Our target is a DUF4402 domain-containing protein from Abyssibacter, with this sequence: MSVLGLSATGAFAASQGNPGDTSSGSTTVTASVPPLIRIFNLADINLGTYNPSDNDNSNEGLSGSTDVCVLMNNSTTYNVIVSSNTAAFQLDSATASDSIAFTAEFNGSPLTYNTALAGNTPDSASSLAVSNCDSGDADELVITIDETVLEDALAANDYTATLTLLVAED

Our starting binder is a nanobody, numbered sequentially along its chain: EVKLVESGGGLVQPGGSLRLSCAASGSTDRSYIMGWYRQTPGKQRDLVADILIDDITNYGDSVKGRFTISRDNTKNTVYLQMNSLKPEDTAVYYCYGIFGKLEQYWGQGTQVTVSS

Predicted starting complex, target first:
């Protein structure tokens, strides 16, 4: 015979002991951990100086990259959006009053300004505590300026943009 | 589903001011970005300004210093204060937003005309 007034009397009810030589009760402890995502390990990207005089007729644009680590505590993919304080994929110069457009890729996939790139695999799906990108294939943001854009740019040494990467689980 | 509704457009003289509002309704509890694009006939839409969930604001070069974006999270509404308006600001202004799983939504647009 089941003892068992075991139907606990509510969602949060502890179990109470009966009188006897011994008596036992129980309590349930609960906690919750929400789904969380973390992006880190970014570095500033210095594209360097355009040098049109190297004479090989190849496209001599500028390119640079940063590693990006995305950690999750949930086994799913994530979305990424990239925004810029210049309101487009461009570097702005205040001194020249000019802008130079760039393209951006995330893990080899093209980004479109303020448009989600879905289906990204996090560097960890089980821990937010990793201190670096410890896979051999760390996520990467690559910025490229085509030479034709640089050829039309006014001279300045203050072309800049600040990019914001927003990540959210799928 | 999210629905965005713009208001506040109209005709204004150069040097004048307008304030646009965009109210979001529907499944708006994960609002990541809200802002404004504008479009003149025959041209692509250009980002005017947006505001991100952590209150980072971004402005296009042609409006920086003249326009201010702000929002009221209790009303899911974003505002664009447009000062020192110029004839080249004439366009249809579209509200946009990024919600939920980073999905983009658009309003129907409101006309702003700057002329004497």
């Amino acid at each position: 015979m089941s003892v068992l007034g075991l139907s606990a009397t509510g969602a949060f009810a502890a179990s109470q002991g009966n009188p006897g030589d011994t008596s036992s009760g129980s309590t349930t402890v609960t906690a919750s951990v929400p789904p969380l995502i973390r992006i880190f390990n970014l570095a500033d990207i210095n594209l360097g100086t355009y040098n049109p005089s190297d004479n090989d007729n190849s496209n001599e644009g500028l390119s640079g990259s940063t590693d990006v680590c995305v950690l999750m505590n949930n086994s799913t993919t994530y979305n990424v959006i990239v925004s810029s304080n210049t309101a487009a994929f461009q570097l702005d110069s205040a001194t020249a009053s000019d802008s130079i457009a760039f393209t951006a890729e995330f893990n080899g996939s093209p980004l479109t300004y303020n448009t989600a790139l879905a289906g990204n695999t996090p560097d960890s799906a089980s821990s937010l505590a990793v201190s670096n990108c410890d896979s051999g294939d760390a996520d990467e943001l690559v910025i490229t300026i085509d030479e034709t854009v640089l050829e039309d740019a006014l001279a300045a040494n203050d072309y800049t943009a600040t990019l914001t990467l927003l990540v959210a689980e799928d | 589903e999210v629905k965005l509704v713009e208001s506040g457009g109209g005709l204004v003289q150069p040097g004048g001011s307008l304030r646009l509002s965009c109210a979001a309704s529907g499944s708006t509890d994960r609002s990541y970005i809200m802002g404004w694009y504008r479009q003149t006939p025959g041209k692509q839409r250009d980002l005017v300004a947006d505001i991100l969930i952590d209150d980072i604001t971004n402005y296009g070069d042609s409006v920086k210093g003249r326009f201010t974006i702000s929002r009221d999270n209790t009303k899911n509404t974003v505002y664009l204060q447009m000062n020192s308006l110029k004839p080249e600001d004439t366009a249809v202004y579209y509200c946009y937003g990024i919600f939920g799983k980073l999905e983009q939504y658009w309003g129907q647009g409101t006309q702003v005309t700057v002329s004497s």

Every structure and every change in binding here is predicted by a computational model, and none is measured.

If we introduce L102→I into the binder, binding to the target is predicted to weaken. In the parent, L102 sits in CDR3 and rests against the target's N79, V80, I81, A116 and A168. Isoleucine is just as large and similarly hydrophobic, but it branches closer to the backbone, which may suit this patch poorly. That remains a guess, because the mutant cannot be placed reliably on the target. We keep leucine.

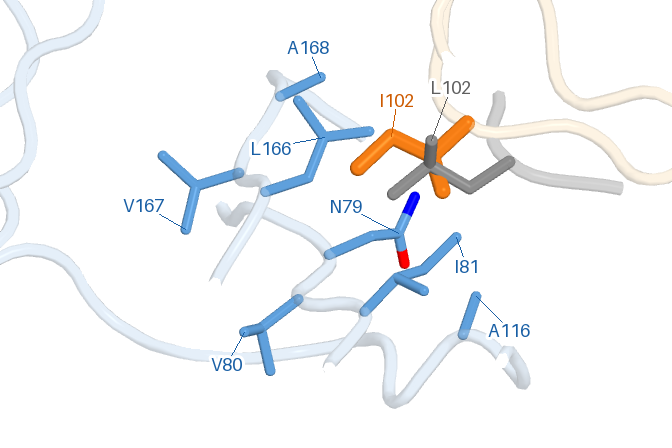
Here is L102→I near the target's N79, V80, I81, A116 and A168, with the old side chain in gray, the new one in orange and target residues in blue. In every panel, a dashed line is a polar contact in that particular model; the text follows the consensus of the predictions, so the two can differ.

Following D50→N, in CDR2, we expect the target to be bound less well than by the parent. The binder's aspartate makes a hydrogen bond to the target's N114. Asparagine keeps roughly the same shape without the charge, and could in principle still make that bond. But the model settles on no trustworthy arrangement for this mutant, so the contacts cannot tell us what goes wrong. The parent stays.

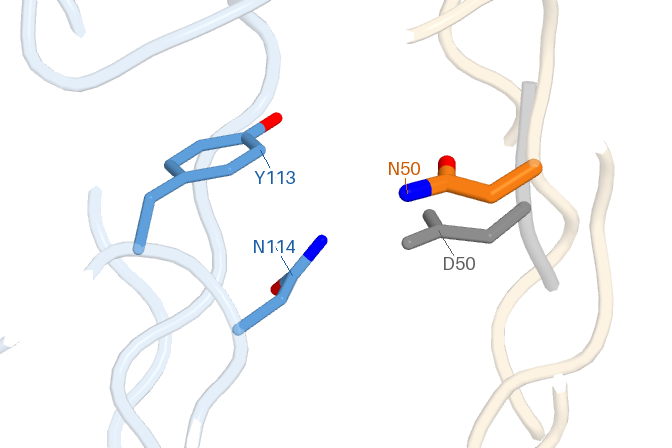
This is D50→N beside the target's Y113 and N114.

Set K101→M, in CDR3, against the parent, and predicted binding is about a tie. The lysine lies against the target's D170 while its backbone hydrogen-bonds to the target's N79. Methionine preserves both interactions and also reaches the neighboring E169. So the positive charge seems to contribute little overall, even beside acidic residues, and we do not adopt the mutation.

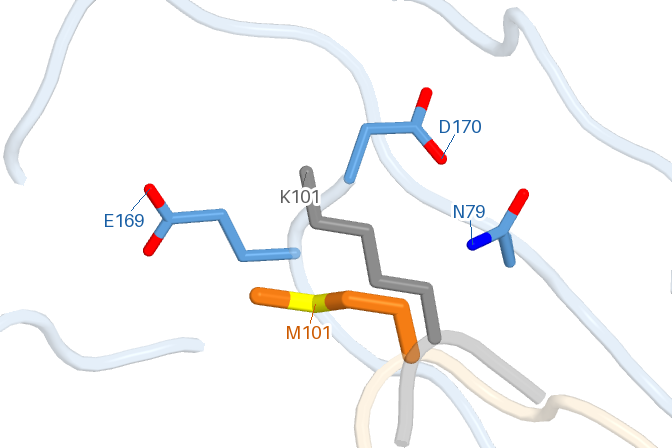
We see K101→M with the target's N79, E169 and D170.

There is reason to expect that N58→A, in CDR2, makes binding much stronger. The asparagine touches the target's S84 and N85 and hydrogen-bonds to the backbone of N85. Alanine gives up that bond and sits against the target's N85 and A87. How can losing a hydrogen bond help? A polar group has to shed water to enter an interface, and its new bond does not always repay the cost. A methyl group may also simply fit this target loop better. This mutant becomes the parent.

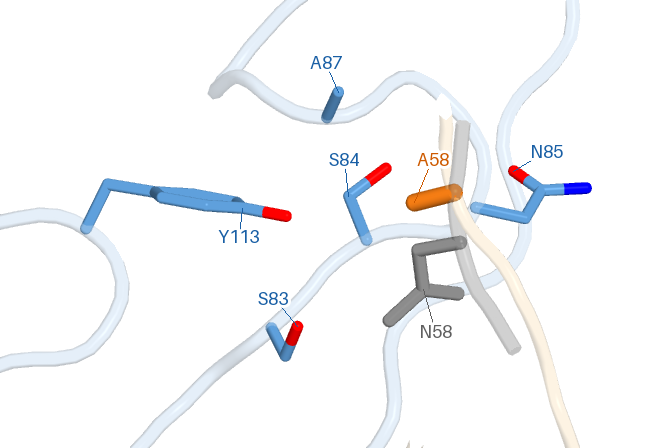
N58→A appears alongside the target's S84, N85 and A87.

When we assess K101→R, the mutant is predicted to bind about as strongly as the parent. Here the lysine touches the target's D170 and hydrogen-bonds to its backbone, while the binder's own backbone bonds to the target's N79. Arginine retains all of that and adds contact and a salt bridge with the target's E169. Perhaps the cost of ordering and desolvating a long, charged side chain cancels the attraction. The parent is unchanged.

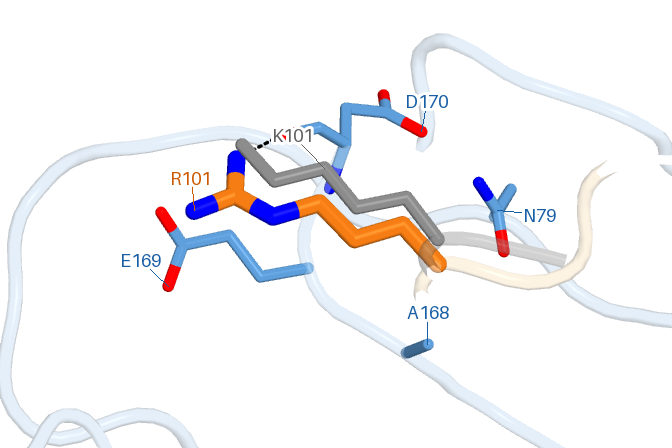
This view shows K101→R with the target's N79, E169 and D170.

We evaluate I33→W, in CDR1, and this binder is computed to bind more weakly than the parent. Isoleucine leans on the target's L166. Tryptophan keeps that contact, extends to the target's I81 and S83, and hydrogen-bonds to its N114, while the binder's L52 also comes to touch S83. These gains do not explain the loss, though the large ring may be accommodated with some strain. More contact need not mean a better fit, and isoleucine stays.

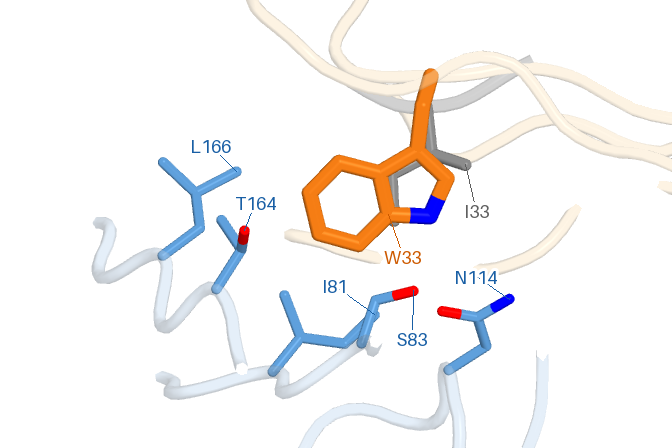
Here is I33→W among the target's I81, S83, N114 and L166.

If we introduce K101→A, predicted binding improves. Cutting the side chain back to a methyl removes both the packing and the hydrogen bond with the target's D170, leaving only the binder's backbone bond to the target's N79. I read this as a position where the backbone does the useful work, and where a long side chain may cost more than its contacts return. We carry it forward, so the parent is now N58→A + K101→A.

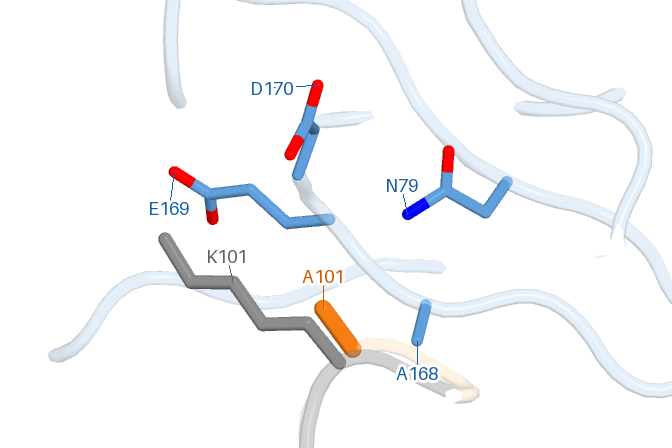
K101→A is shown next to the target's N79, E169 and D170.

Following A58→N, the target is predicted to be bound far more weakly than by the parent. The restored asparagine hydrogen-bonds to the backbone of the target's S84 and N85 and still touches N85. But the contact with the target's A87 disappears, and over in CDR3 the binder's L102 loses touch with the target's L166, suggesting that the nanobody sits a little differently. The preference for alanine thus holds with either lysine or alanine at binder position 101, and we keep A58.

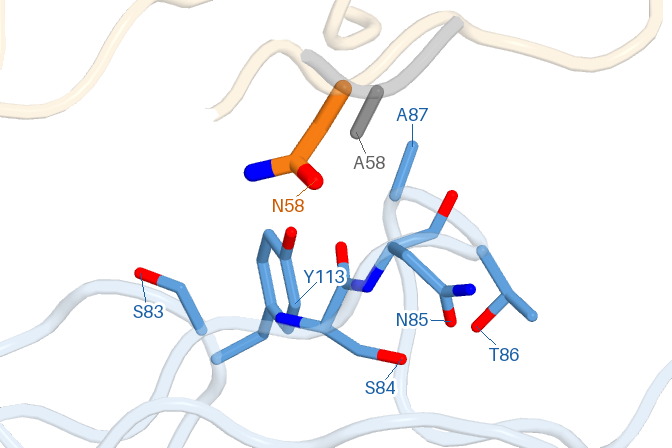
We see A58→N along the target's S84, N85, T86 and A87.

D50→S versus the parent comes out roughly even in modelled binding. Serine loses the aspartate's hydrogen bond to the target's N114 and only grazes its Y113. Meanwhile, the binder's I56 picks up the target's N85, and the binder's A58 shifts from the target's A87 to T86. Either the lost bond is worth little or the rearrangement makes up for it. The parent keeps aspartate.

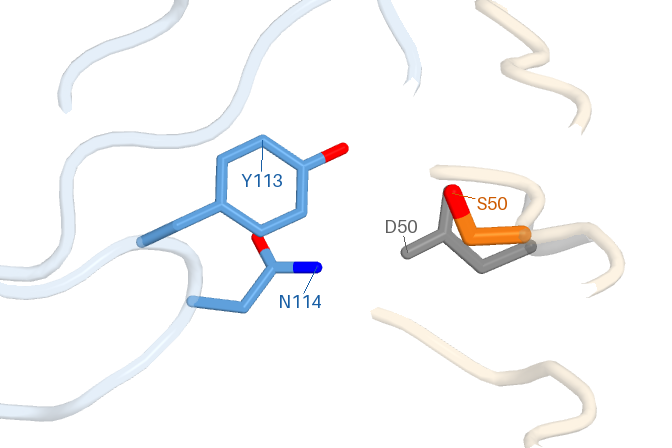
This is D50→S with the target's Y113 and N114.

We have reason to expect that A101→G makes binding weaker. The backbone hydrogen bond to the target's N79 is there before and after, so the contacts offer no explanation. Glycine does give a backbone much more freedom, and a looser CDR3 would cost more to hold in its bound shape. We stay with alanine.

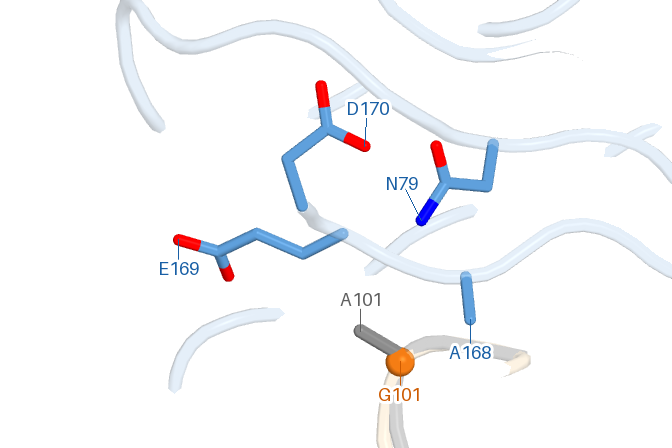
A101→G appears near the target's N79, A168, E169 and D170.

Assessed for binding, the A58→L mutant is predicted to hold the target far less strongly than the parent does. Alanine fits against the target's N85 and A87, whereas with leucine we get no dependable structure to inspect. Since both polar asparagine and nonpolar leucine fare much worse than alanine, limited room is the simplest inference. We leave this mutation behind.

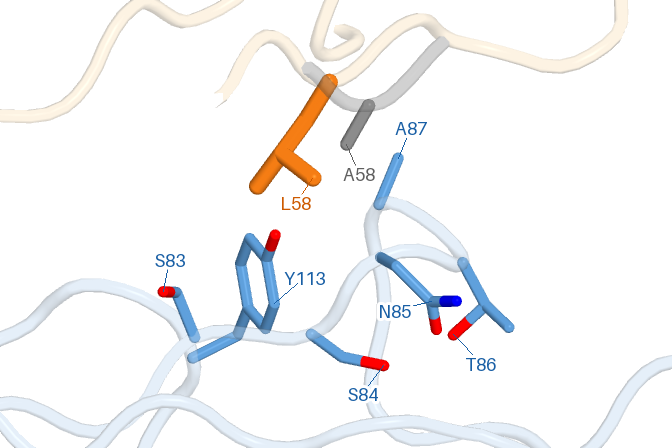
Here is A58→L beside the target's N85, T86, A87 and Y113.

We evaluate A101→T, and the prediction is weaker binding than the parent's. Threonine preserves the backbone bond to the target's N79 and adds contact with its E169 and D170. As with the longer side chains, touching these acidic residues brings no evident reward, and branching next to the backbone may disturb the loop. Alanine, which we keep, plausibly offers more restraint than glycine with very little bulk.

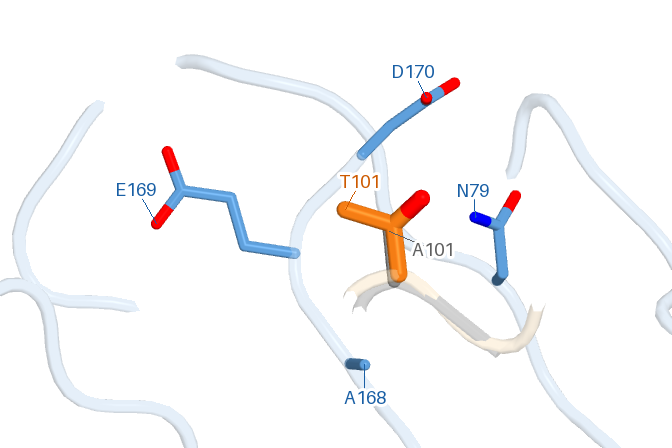
This view shows A101→T with the target's N79, E169 and D170.

If I98→M goes into CDR3, binding is expected to weaken greatly. Both side chains lie against the target's I81, and the binder's L52 even gains a contact with the target's S83, so the contacts alone do not account for the drop. One possibility is that compact, branched isoleucine presents a ready-made surface to this strand, which the longer, floppier methionine cannot match. We retain isoleucine.

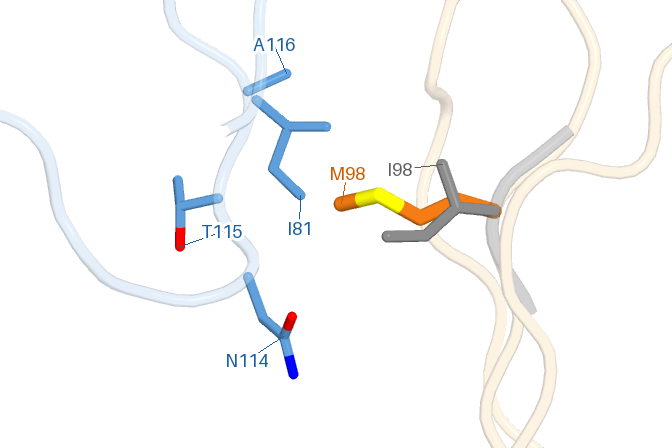
I98→M is shown with the target's I81, N114 and A116.

Following D50→Q, the target is predicted to be bound better than by the parent. Where aspartate hydrogen-bonds only to the target's N114, glutamine also bonds to its S83, its Y113 and the backbone of its S84. Nearby, the binder's I56 gains the target's N85, the binder's A58 moves from the target's A87 to T86, and the binder's L47 lets go of Y113.

Recall that serine produces the same shifts at binder positions 56 and 58 with no predicted gain, and that asparagine, the shorter amide, does worse than aspartate. So removing the charge seems insufficient, and the likelier benefit is an amide with enough reach to join this polar network. This mutant becomes the parent.

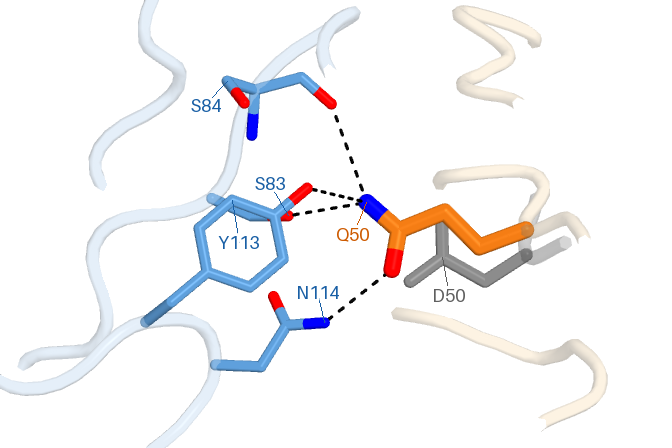
We see D50→Q among the target's S83, S84, Y113 and N114.

Compare Q104→S with the parent, and neither has a clear advantage in computed binding. Neither glutamine nor serine at this CDR3 position makes a lasting contact with the target, which fits the lack of an effect. Glutamine stays.

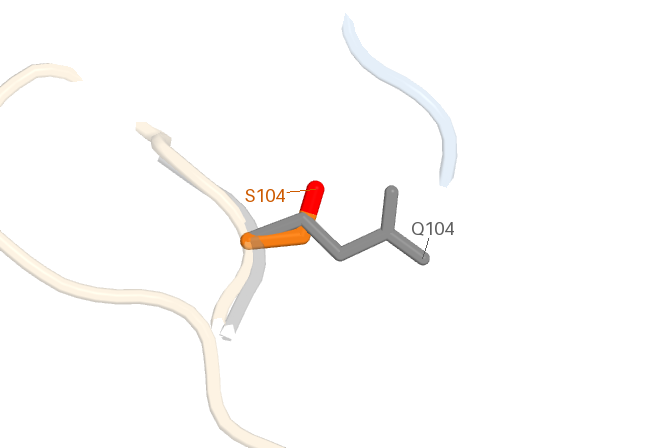
This is Q104→S, with no target residue close enough to be drawn.

There is reason to expect that I98→V leaves binding about where it is. Valine is shorter by a carbon but still meets the target's I81. Unlike methionine, it shares isoleucine's branch next to the backbone, which supports the idea that compact shape matters here more than exact size. The parent keeps isoleucine.

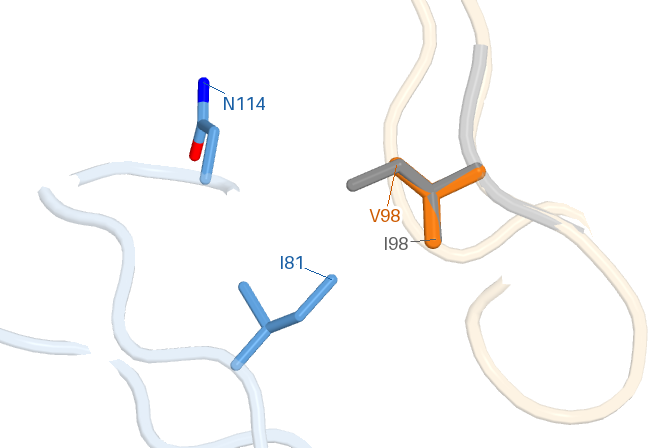
Here is I98→V beside the target's I81 and N114.

When we assess D54→G, in CDR2, the mutant is predicted to bind about as well as the parent. The aspartate has no persistent partner on the target, and neither does glycine. Losing the charge and freeing the backbone seem to matter little at this spot, and we do not carry the mutation forward.

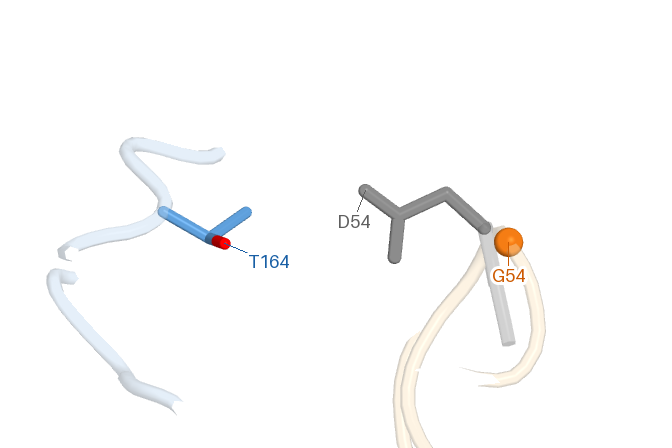
D54→G appears with the target's T164.

The best design overall is therefore D50→Q + N58→A + K101→A. It is predicted to bind far better than the starting nanobody, through a confidently modelled interface, and this is its sequence: EVKLVESGGGLVQPGGSLRLSCAASGSTDRSYIMGWYRQTPGKQRDLVAQILIDDITAYGDSVKGRFTISRDNTKNTVYLQMNSLKPEDTAVYYCYGIFGALEQYWGQGTQVTVSS

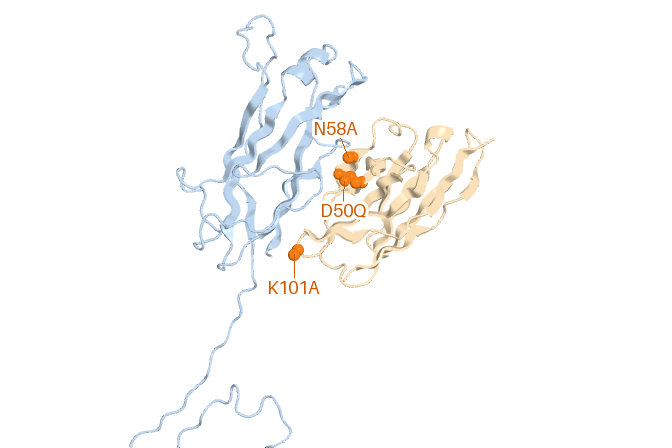
The whole final complex shows the target in pale blue and the binder in pale orange, with the side chains that differ from the start as orange spheres.

So what does this target want from a binder? In CDR3, the predictions favor hydrophobic side chains of particular shapes: leucine at 102, against the target's strands at N79 to I81 and L166 to A168, and isoleucine or valine at 98, against its I81. At binder position 101 they favor alanine, with the backbone bonding to the target's N79. In CDR2 they favor glutamine at 50, reaching the target's S83, S84, Y113 and N114, and a small alanine at 58, against its N85 and T86.

Around these, the binder's Y32 and I33 rest on the target's L166, while its L47, L52 and I56 meet the target's A87, T164 and N85, respectively. In the binder's framework, D61 hydrogen-bonds to the target's Q90 but lies near the target's like-charged D92, which forms a salt bridge with the binder's K64. Of these supporting positions only 33 is varied, so the importance of the others remains open.

Above all, the predictions argue against asparagine or leucine at binder position 58 and methionine at 98. They also disfavor tryptophan at 33, asparagine at 50, glycine or threonine in place of alanine at 101, and isoleucine at 102. On this surface, they favor side chains whose size and reach match the site, even when that means giving up a contact.